# Side chains at a minibinder interface

The starting design is an 81-residue minibinder that lays two strands and a loop against its target, a pyridoxamine 5'-phosphate oxidase N-terminal domain-containing protein from the Terrabacteria group.

Target sequence: MLTEVFFACLQHDGIVSVATTSADGEPHIANTWNKYLIVTEDEKILIPCYGFRKTERNAEACPHLAVTLGSHEVEGHRGMGTGFLLTGTAEFRKDGELFDRMKAKCPFANRVLIFTPDSCKQTL

Starting design: SFDFESLSEEQRKEIFDLLKKLGLPPEPDEKYEEDDSEHPSVIYVFKGKDPETGKPIILFLAVMQDEKGKINSNLLIFRKS

The predicted pose of the binder on its target:
């Protein structure tokens, strides 16, 4: 599901946006950085969290959410610059192996968002 | 401490061109600071209707400054069915 182009984007600075929906249907965006992400061998995406409290509450109500990221330094379909829209499910953990891996990379984290993509579309 | 004007002229032009292509106004309907994450951003909200379907479109533009002072942006587009 995740391609070489996707992993190339993660080698560059960029914004990762996590989009959730509240129980009332309202969209909410919280942002982080490409450089914080860990992609596991089974293609889960780990995002370090210290805040993300509204995002977490929304994900508890509506666990299917979207993540976007990209780079203008990676060649896309029509020239330089590309991005990805991922959809999938999220789980927040405050312990366990995946949290420990996240904590080792990002000591500020008090939770890890474990995102399991079910779709990955290159948007450019 | 940073906003849309902190983006380069090239970045701003690309955003305006996209807004025009989507039929959205050049001025945002809302601007606010999003502080749910550890990395505050300025969010701009553009609301309109898809010119082909007439259904609502909402575009979120996030502007963030990294640890080294570099300004980045990201776009999310929501279309109601």
């Amino acid at each position: 599901m995740l391609t070489e182009v996707f992993f190339a984007c993660l080698q560059h600075d960029g914004i990762v946006s996590v989009a959730t929906t509240s129980a009332d249907g309202e969209p909410h965006i919280a942002n982080t950085w490409n450089k914080y992400l860990i992609v596991t061998e089974d293609e889960k995406i780990l995002i370090p969290c210290y805040g993300f409290r509204k995002t977490e509450r929304n994900a508890e109500a509506c666990p299917h959410l979207a993540v976007t990221l990209g780079s203008h330094e990676v060649e896309g379909h029509r020239g330089m610059g590309t991005g990805f829209l991922l959809t999938g499910t999220a789980e927040f953990r405050k312990d366990g192996e995946l949290f420990d891996r996240m904590k080792a990379k990002c000591p500020f984290a008090n939770r890890v968002l474990i995102f399991t993509p079910d779709s990955c579309k290159q948007t450019l | 401490s940073f906003d849309f004007e902190s983006l380069s002229e090239e970045q701003r032009k690309e955003i305006f061109d996209l807004l025009k292509k989507l039929g959205l106004p050049p001025e945002p309907d809302e601007k606010y600071e999003e502080d749910d994450s550890e990395h505050p951003s300025v969010i701009y909200v553009f609301k309109g209707k898809d010119p082909e379907t007439g259904k609502p479109i909402i575009l979120f533009l996030a502007v963030m400054q990294d640890e080294k002072g570099k300004i980045n942006s990201n776009l999310l587009i929501f279309r109601k069915s």

All structures and effects described here come from computer prediction, and none has been confirmed by experiment.

In the binder's loop, D36, S37 and E38 form hydrogen bonds to the target's backbone, while H39 lies against target W33. Binder strands 3 and 4 cover a largely nonpolar surface that includes target I15, A19, P27 and I29. Each design is made from the running best and compared with it, and mutations always refer to the binder.

## Design 1: D36L, F60W and A62I

With D36L, F60W and A62I, the design ranks lower, and the start remains the running best. Binder D36 normally forms hydrogen bonds with target H28, T55 and the backbone from F52 to T55. Leucine cannot replace the side-chain bonds, a plausible cost, but the other two mutations also add bulk to strand 3. The variant has no reliable placement from which to judge the cause.

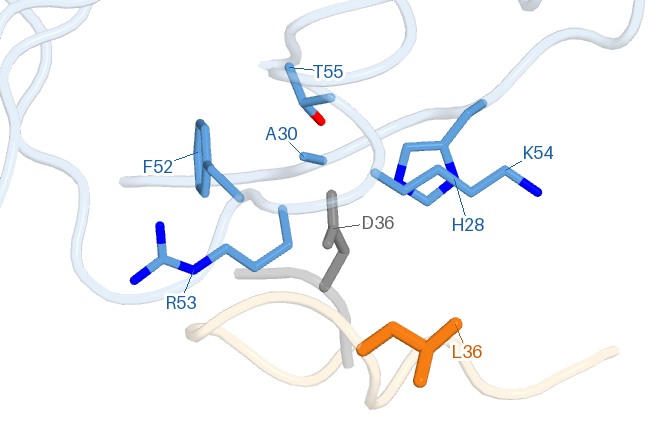
D36L near target H28 and F52 to T55, with the old side chain gray, the new one orange and target residues blue. In every panel, a dashed line is a polar contact in that particular model; only those that persist from model to model count as bonds in the text.

## Design 2: A62Y, M64Y and N72F

The combination of A62Y, M64Y and N72F is predicted to bind worse and is dropped. All three original residues touch target I15, A62 only lightly, and binder M64 also reaches target N31 and W33. Three aromatic rings may overcrowd this patch, though the modelled complex is too uncertain to show it.

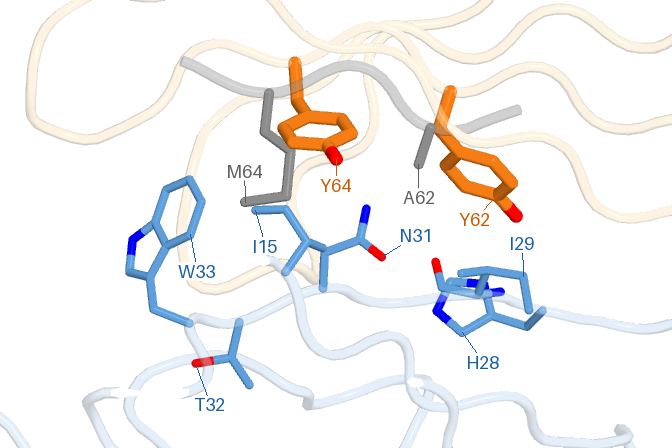
A62Y and M64Y beside target I15, N31 and W33.

## Design 3: E38D and I58Y

With E38D and I58Y, the modelled interface improves greatly, and this becomes the running best. The shorter D38 keeps the loop's hydrogen bonds to the backbone of target Y50 and G51, and still rests against target Y50, F52 and F108. On strand 3, Y58 reaches target P27, where isoleucine had no stable contact. Aromatic rings pair well with proline, and a shorter acid has less flexibility to lose, so either mutation could contribute.

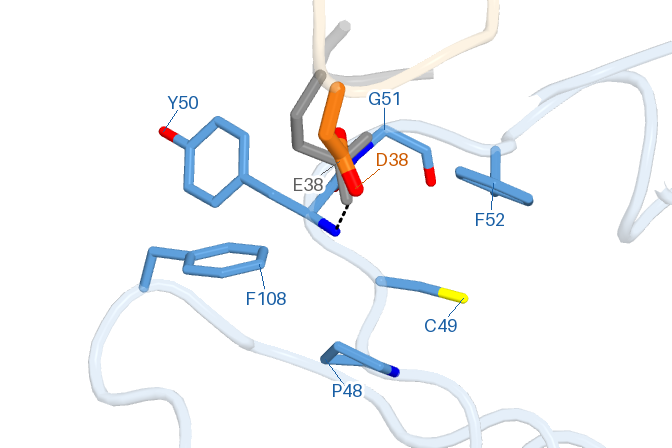
E38D among target Y50, G51, F52 and F108.

## Design 4: D38H and F60L

D38H and F60L are expected to hurt considerably and are not kept. H38 retains contact with target F108 but loses the backbone bonds to Y50 and G51, and binder D36 lets go of target H28. Since L60 still covers target P27 and I29, the disturbed loop seems the likelier cause.

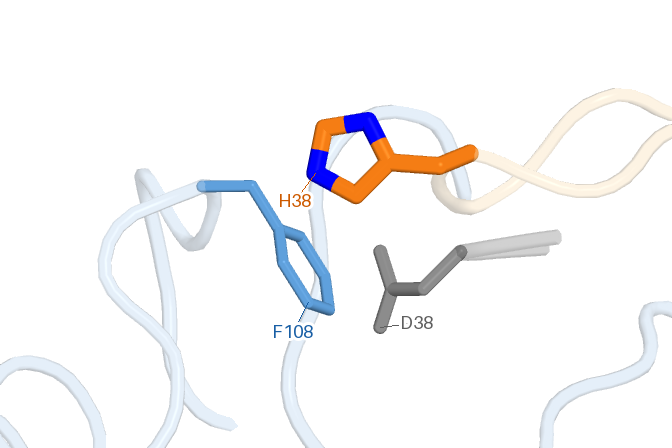
D38H beside target F108, with the old binder laid onto the new pose.

## Design 5: S41T, A62H and N72Y

The design carrying S41T, A62H and N72Y ranks far lower and is set aside. T41 only grazes target N31, as serine did. H62 gains a hydrogen bond to target N31, and Y72 gains one to target D13. Elsewhere, however, binder Y58 leaves target P27 and binder L76 leaves target A19. The larger side chains may win local contacts at the expense of the sheet's overall fit.

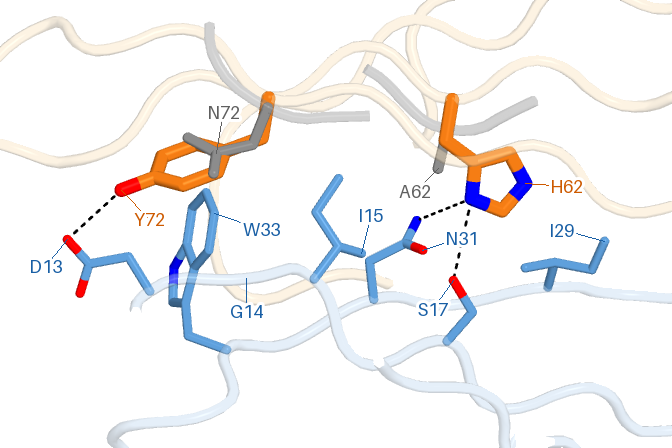
N72Y and A62H with target D13, I15, N31 and W33.

## Design 6: E34K, D36N and I43F

After E34K, D36N and I43F, the modelled interface deteriorates, so the running best stands. The binder shifts, with K34 finding no lasting partner and F43 meeting target N31. N36 abandons the aspartate's site around target R53 to T55 and bonds to the backbone of P48, Y50 and G51 instead. The original site begins a helix, where exposed backbone NH groups probably favor a negative charge over a neutral amide.

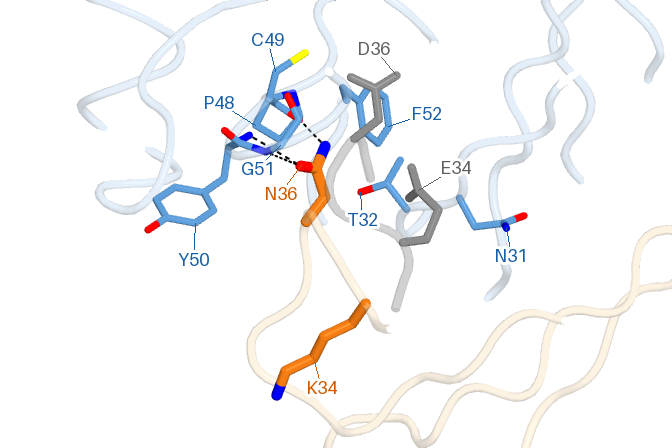
D36N and E34K with target N31 and P48 to F52, the old binder laid onto the new pose.

## Design 7: E34K and E67R

Two charge reversals, E34K and E67R, are predicted to make binding much worse, and neither is retained. Binder E67 forms a salt bridge with target K35, whereas R67 puts a positive charge beside that lysine. K34 loses the glutamate's faint contacts with target H28 to A30. Trading attraction for repulsion is a reasonable explanation, although E67R is never tested alone.

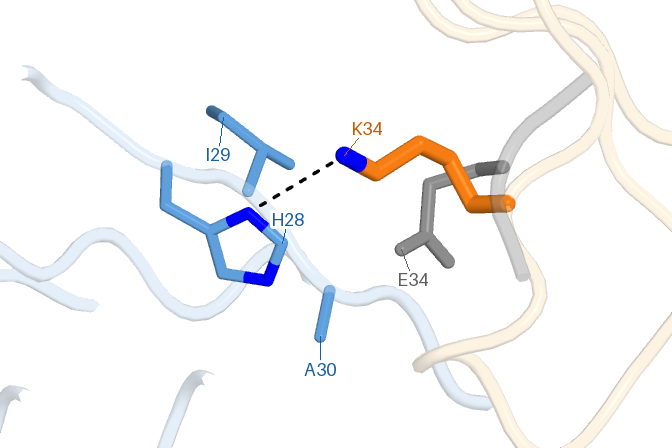
E34K near target H28, I29 and A30.

## Design 8: S37A, F60W and S73A

S37A, F60W and S73A together rank far below the running best and are discarded. A37 lacks the hydroxyl that bonds to the backbone of target N31. W60 covers target P27 and I29 as phenylalanine did, but binder Y58 and F78 both lose touch with that proline. Position 73 stays marginal to target I15. The lost bond and crowding by tryptophan are both possible causes.

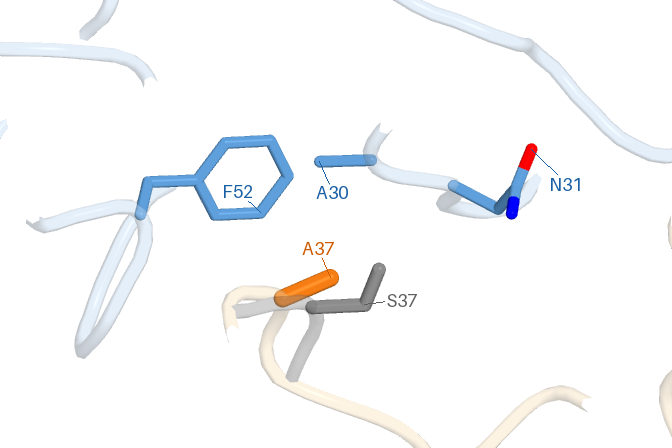
S37A against target A30, N31 and F52.

## Design 9: S73W and K80L

With S73W and K80L, the modelled interface deteriorates sharply, and the pair is dropped. W73 reaches target H72, adding packing and a backbone hydrogen bond, while L80 loses the lysine's light contact with target G25 and E26. Binder N74 no longer bonds to target T68, and binder Y58 comes off target P27. The new contact may disturb more useful ones along the strands.

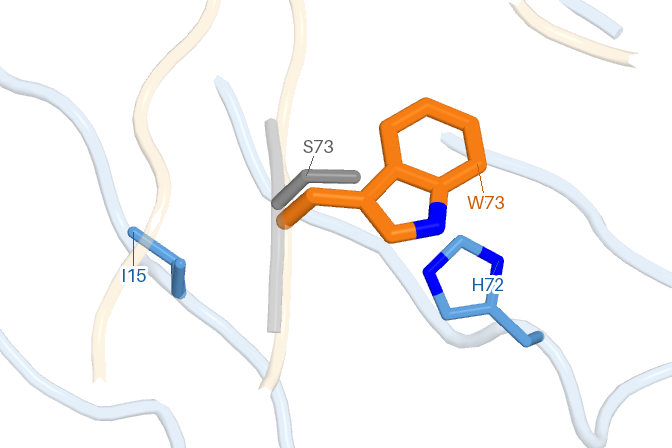
S73W with target I15 and H72.

## Design 10: D36P, I43K and F60L

D36P, I43K and F60L are expected to hurt badly and go no further. The binder cannot be placed with confidence, so any explanation rests on the old contacts. Proline removes both the carboxylate and the backbone NH from a position rich in hydrogen bonds. K43 brings a charge near nonpolar target I29, and L60 takes an aromatic ring off the same patch.

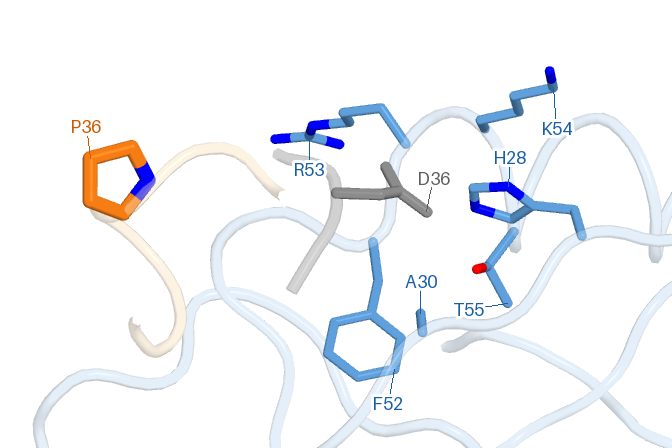
D36P near target H28 and F52 to T55, with the variant laid onto the earlier design's pose.

## Design 11: A62T, V63I and L75I

The design with A62T, V63I and L75I is predicted to bind better, and all three mutations carry forward. Where alanine hardly reached the target, T62 sits against target I15 and N31 and forms a hydrogen bond to N31. Its methyl and hydroxyl groups seem suited to this partly polar patch while adding little bulk. I63 has no persistent contact and I75 only brushes target T68, making T62 the likeliest contributor, though it is not isolated.

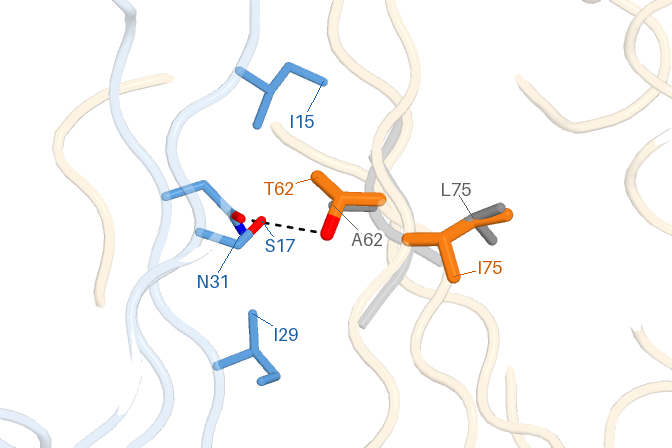
A62T and L75I with target I15, S17, I29 and N31.

## Design 12: Q11H and D66V

Adding Q11H and D66V makes the design rank far lower, so both are left behind. Binder Q11, in helix 1, only skims target H72. Binder D66 lies against target W33 and close to the like charge of target D13. Valine would remove that repulsion, yet the variant has no dependable placement, and the contacts do not explain the result.

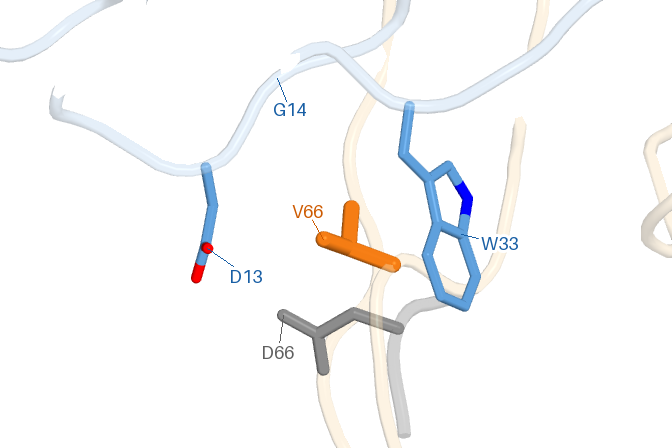
D66V beside target D13, G14 and W33.

## Design 13: T62L and L76E

T62L and L76E give much worse predicted binding and are rejected. Leucine cannot supply threonine's hydrogen bond to target N31. On strand 4, glutamate replaces a leucine nestled against target A19, I29 and T68, where burying a charge would probably be costly. The new arrangement is too uncertain to check either idea.

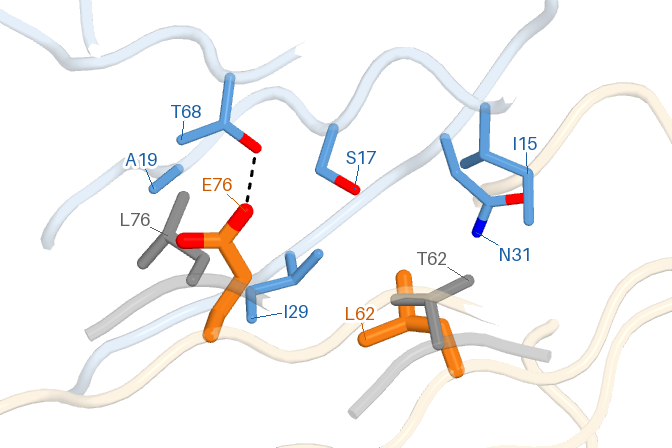
L76E and T62L with target I15, A19, I29, N31 and T68.

## Design 14: D38G and M64V

The modelled interface deteriorates markedly with D38G and M64V, leaving the running best unchanged. Glycine gives up the aspartate's hold on target Y50 to F52 and F108, while V64 keeps target I15 and W33 but loses N31. The binder shifts, and its D36 separates from target H28. This suggests that the acid at position 38 helps seat the whole loop.

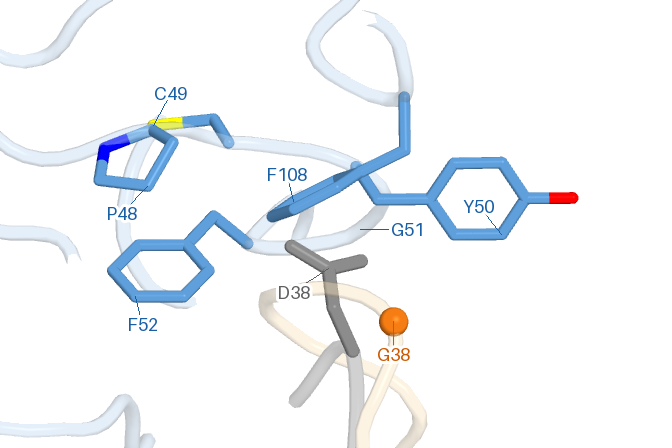
D38G near target Y50, G51, F52 and F108.

## Design 15: F60Y and T62Y

Two tyrosines, from F60Y and T62Y, are expected to hurt substantially and are not adopted. Binder F60 normally covers target P27 and I29, with T62 nearby on target I15 and N31. As in the earlier design containing Y62, no convincing placement emerges, consistent with limited room at that position.

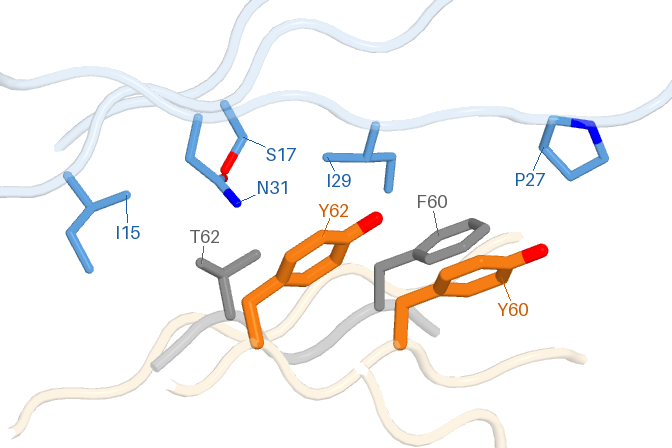
T62Y and F60Y with target I15, P27, I29 and N31.

## Design 16: Y58R and F60Y

Y58R with F60Y ranks far lower, and the running best holds. R58 exchanges ring packing against target P27 for a salt bridge to target E26, while binder K80 loses its own bridge to that glutamate. Y60 keeps the phenylalanine's partners, but binder T62 loses its bond to target N31. The new salt bridge may merely replace an existing one, leaving the other losses uncompensated.

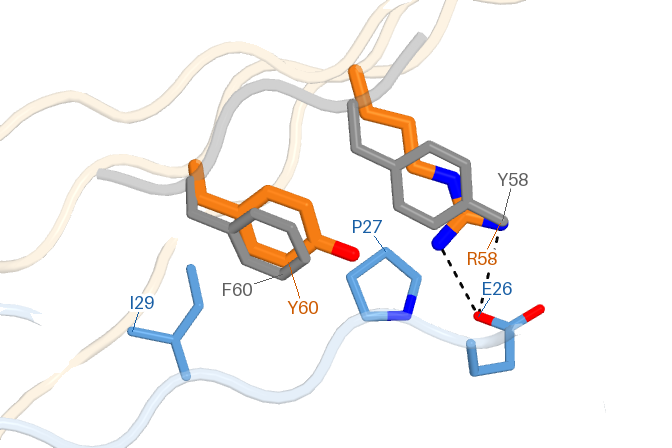
F60Y and Y58R beside target E26, P27 and I29.

## Design 17: M64N and Q65W

With M64N and Q65W, the binder is predicted to bind far worse, and neither mutation stays. Methionine spans target I15, N31 and W33, whereas the shorter, polar asparagine reaches only I15. Despite its size, W65 just grazes target W33, as glutamine did. Binder T62 also loses its bond to target N31. Reduced nonpolar coverage of this patch is a likely cost.

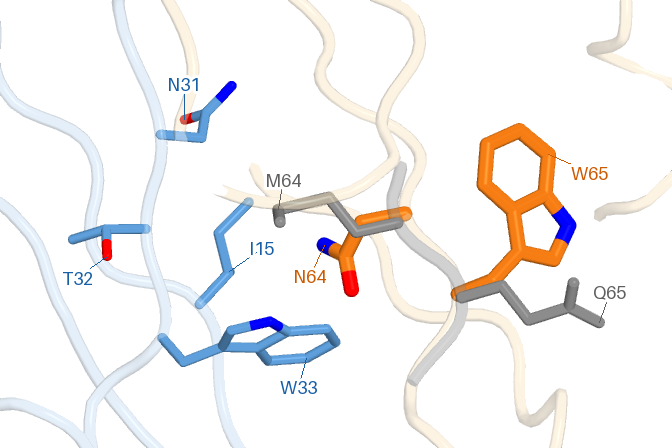
M64N and Q65W near target I15, N31, T32 and W33.

## Design 18: E34S and I75T

E34S and I75T are expected to help, and both join the running best. S34 keeps only a faint contact with target I29, where glutamate brushed target H28 to N31. T75 remains at the fringe of target T68. Binder I43 now settles against target I29, perhaps because serine leaves more room, but the mutated residues' own contacts do not explain the gain.

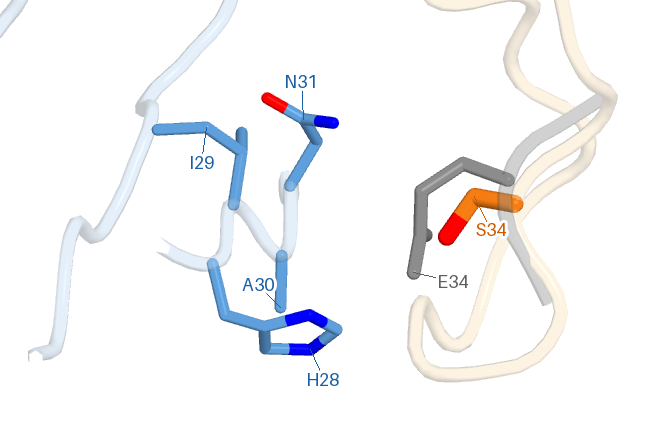
E34S beside target H28, I29, A30 and N31.

## The resulting design

Design 18 is the overall best. It carries E34S, E38D, I58Y, A62T, V63I and L75T relative to the start, ranks far higher, and has a confidently predicted interface.

Final sequence: SFDFESLSEEQRKEIFDLLKKLGLPPEPDEKYESDDSDHPSVIYVFKGKDPETGKPIYLFLTIMQDEKGKINSNTLIFRKS

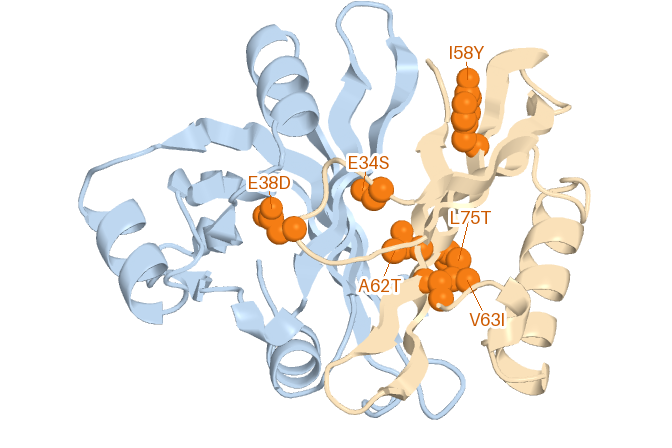
The whole final complex, with the target pale blue, the binder pale orange and side chains that differ from the start as orange spheres.

## What this target wants from a binder

The predictions favor an acidic loop that grips the target's backbone. Binder D36 serves the helix start at target R53 to T55, S37 bonds to target N31, and D38 bonds to target Y50 and G51. Beside them, binder H39 rests against target W33 and Y36.

On the strands, they favor aromatic Y58 and F60 over target P27, compact T62 at target N31, and nonpolar M64 across target I15 and W33. Binder I43 and L76 provide nonpolar cover for target I29, and polar N74 bonds to target S17 and T68. At the edges, binder E67 and K80 complement the charges of target K35 and E26.

Designs rank lower when they remove the acids at binder positions 36 or 38, put large residues at 62 or 72, place charges on the nonpolar patch, or face target K35 with a positive charge. Because the mutations come in groups, these preferences are inferences. Across the series, the predictions favor added contacts that leave the loop's backbone bonds and the sheet's fit intact.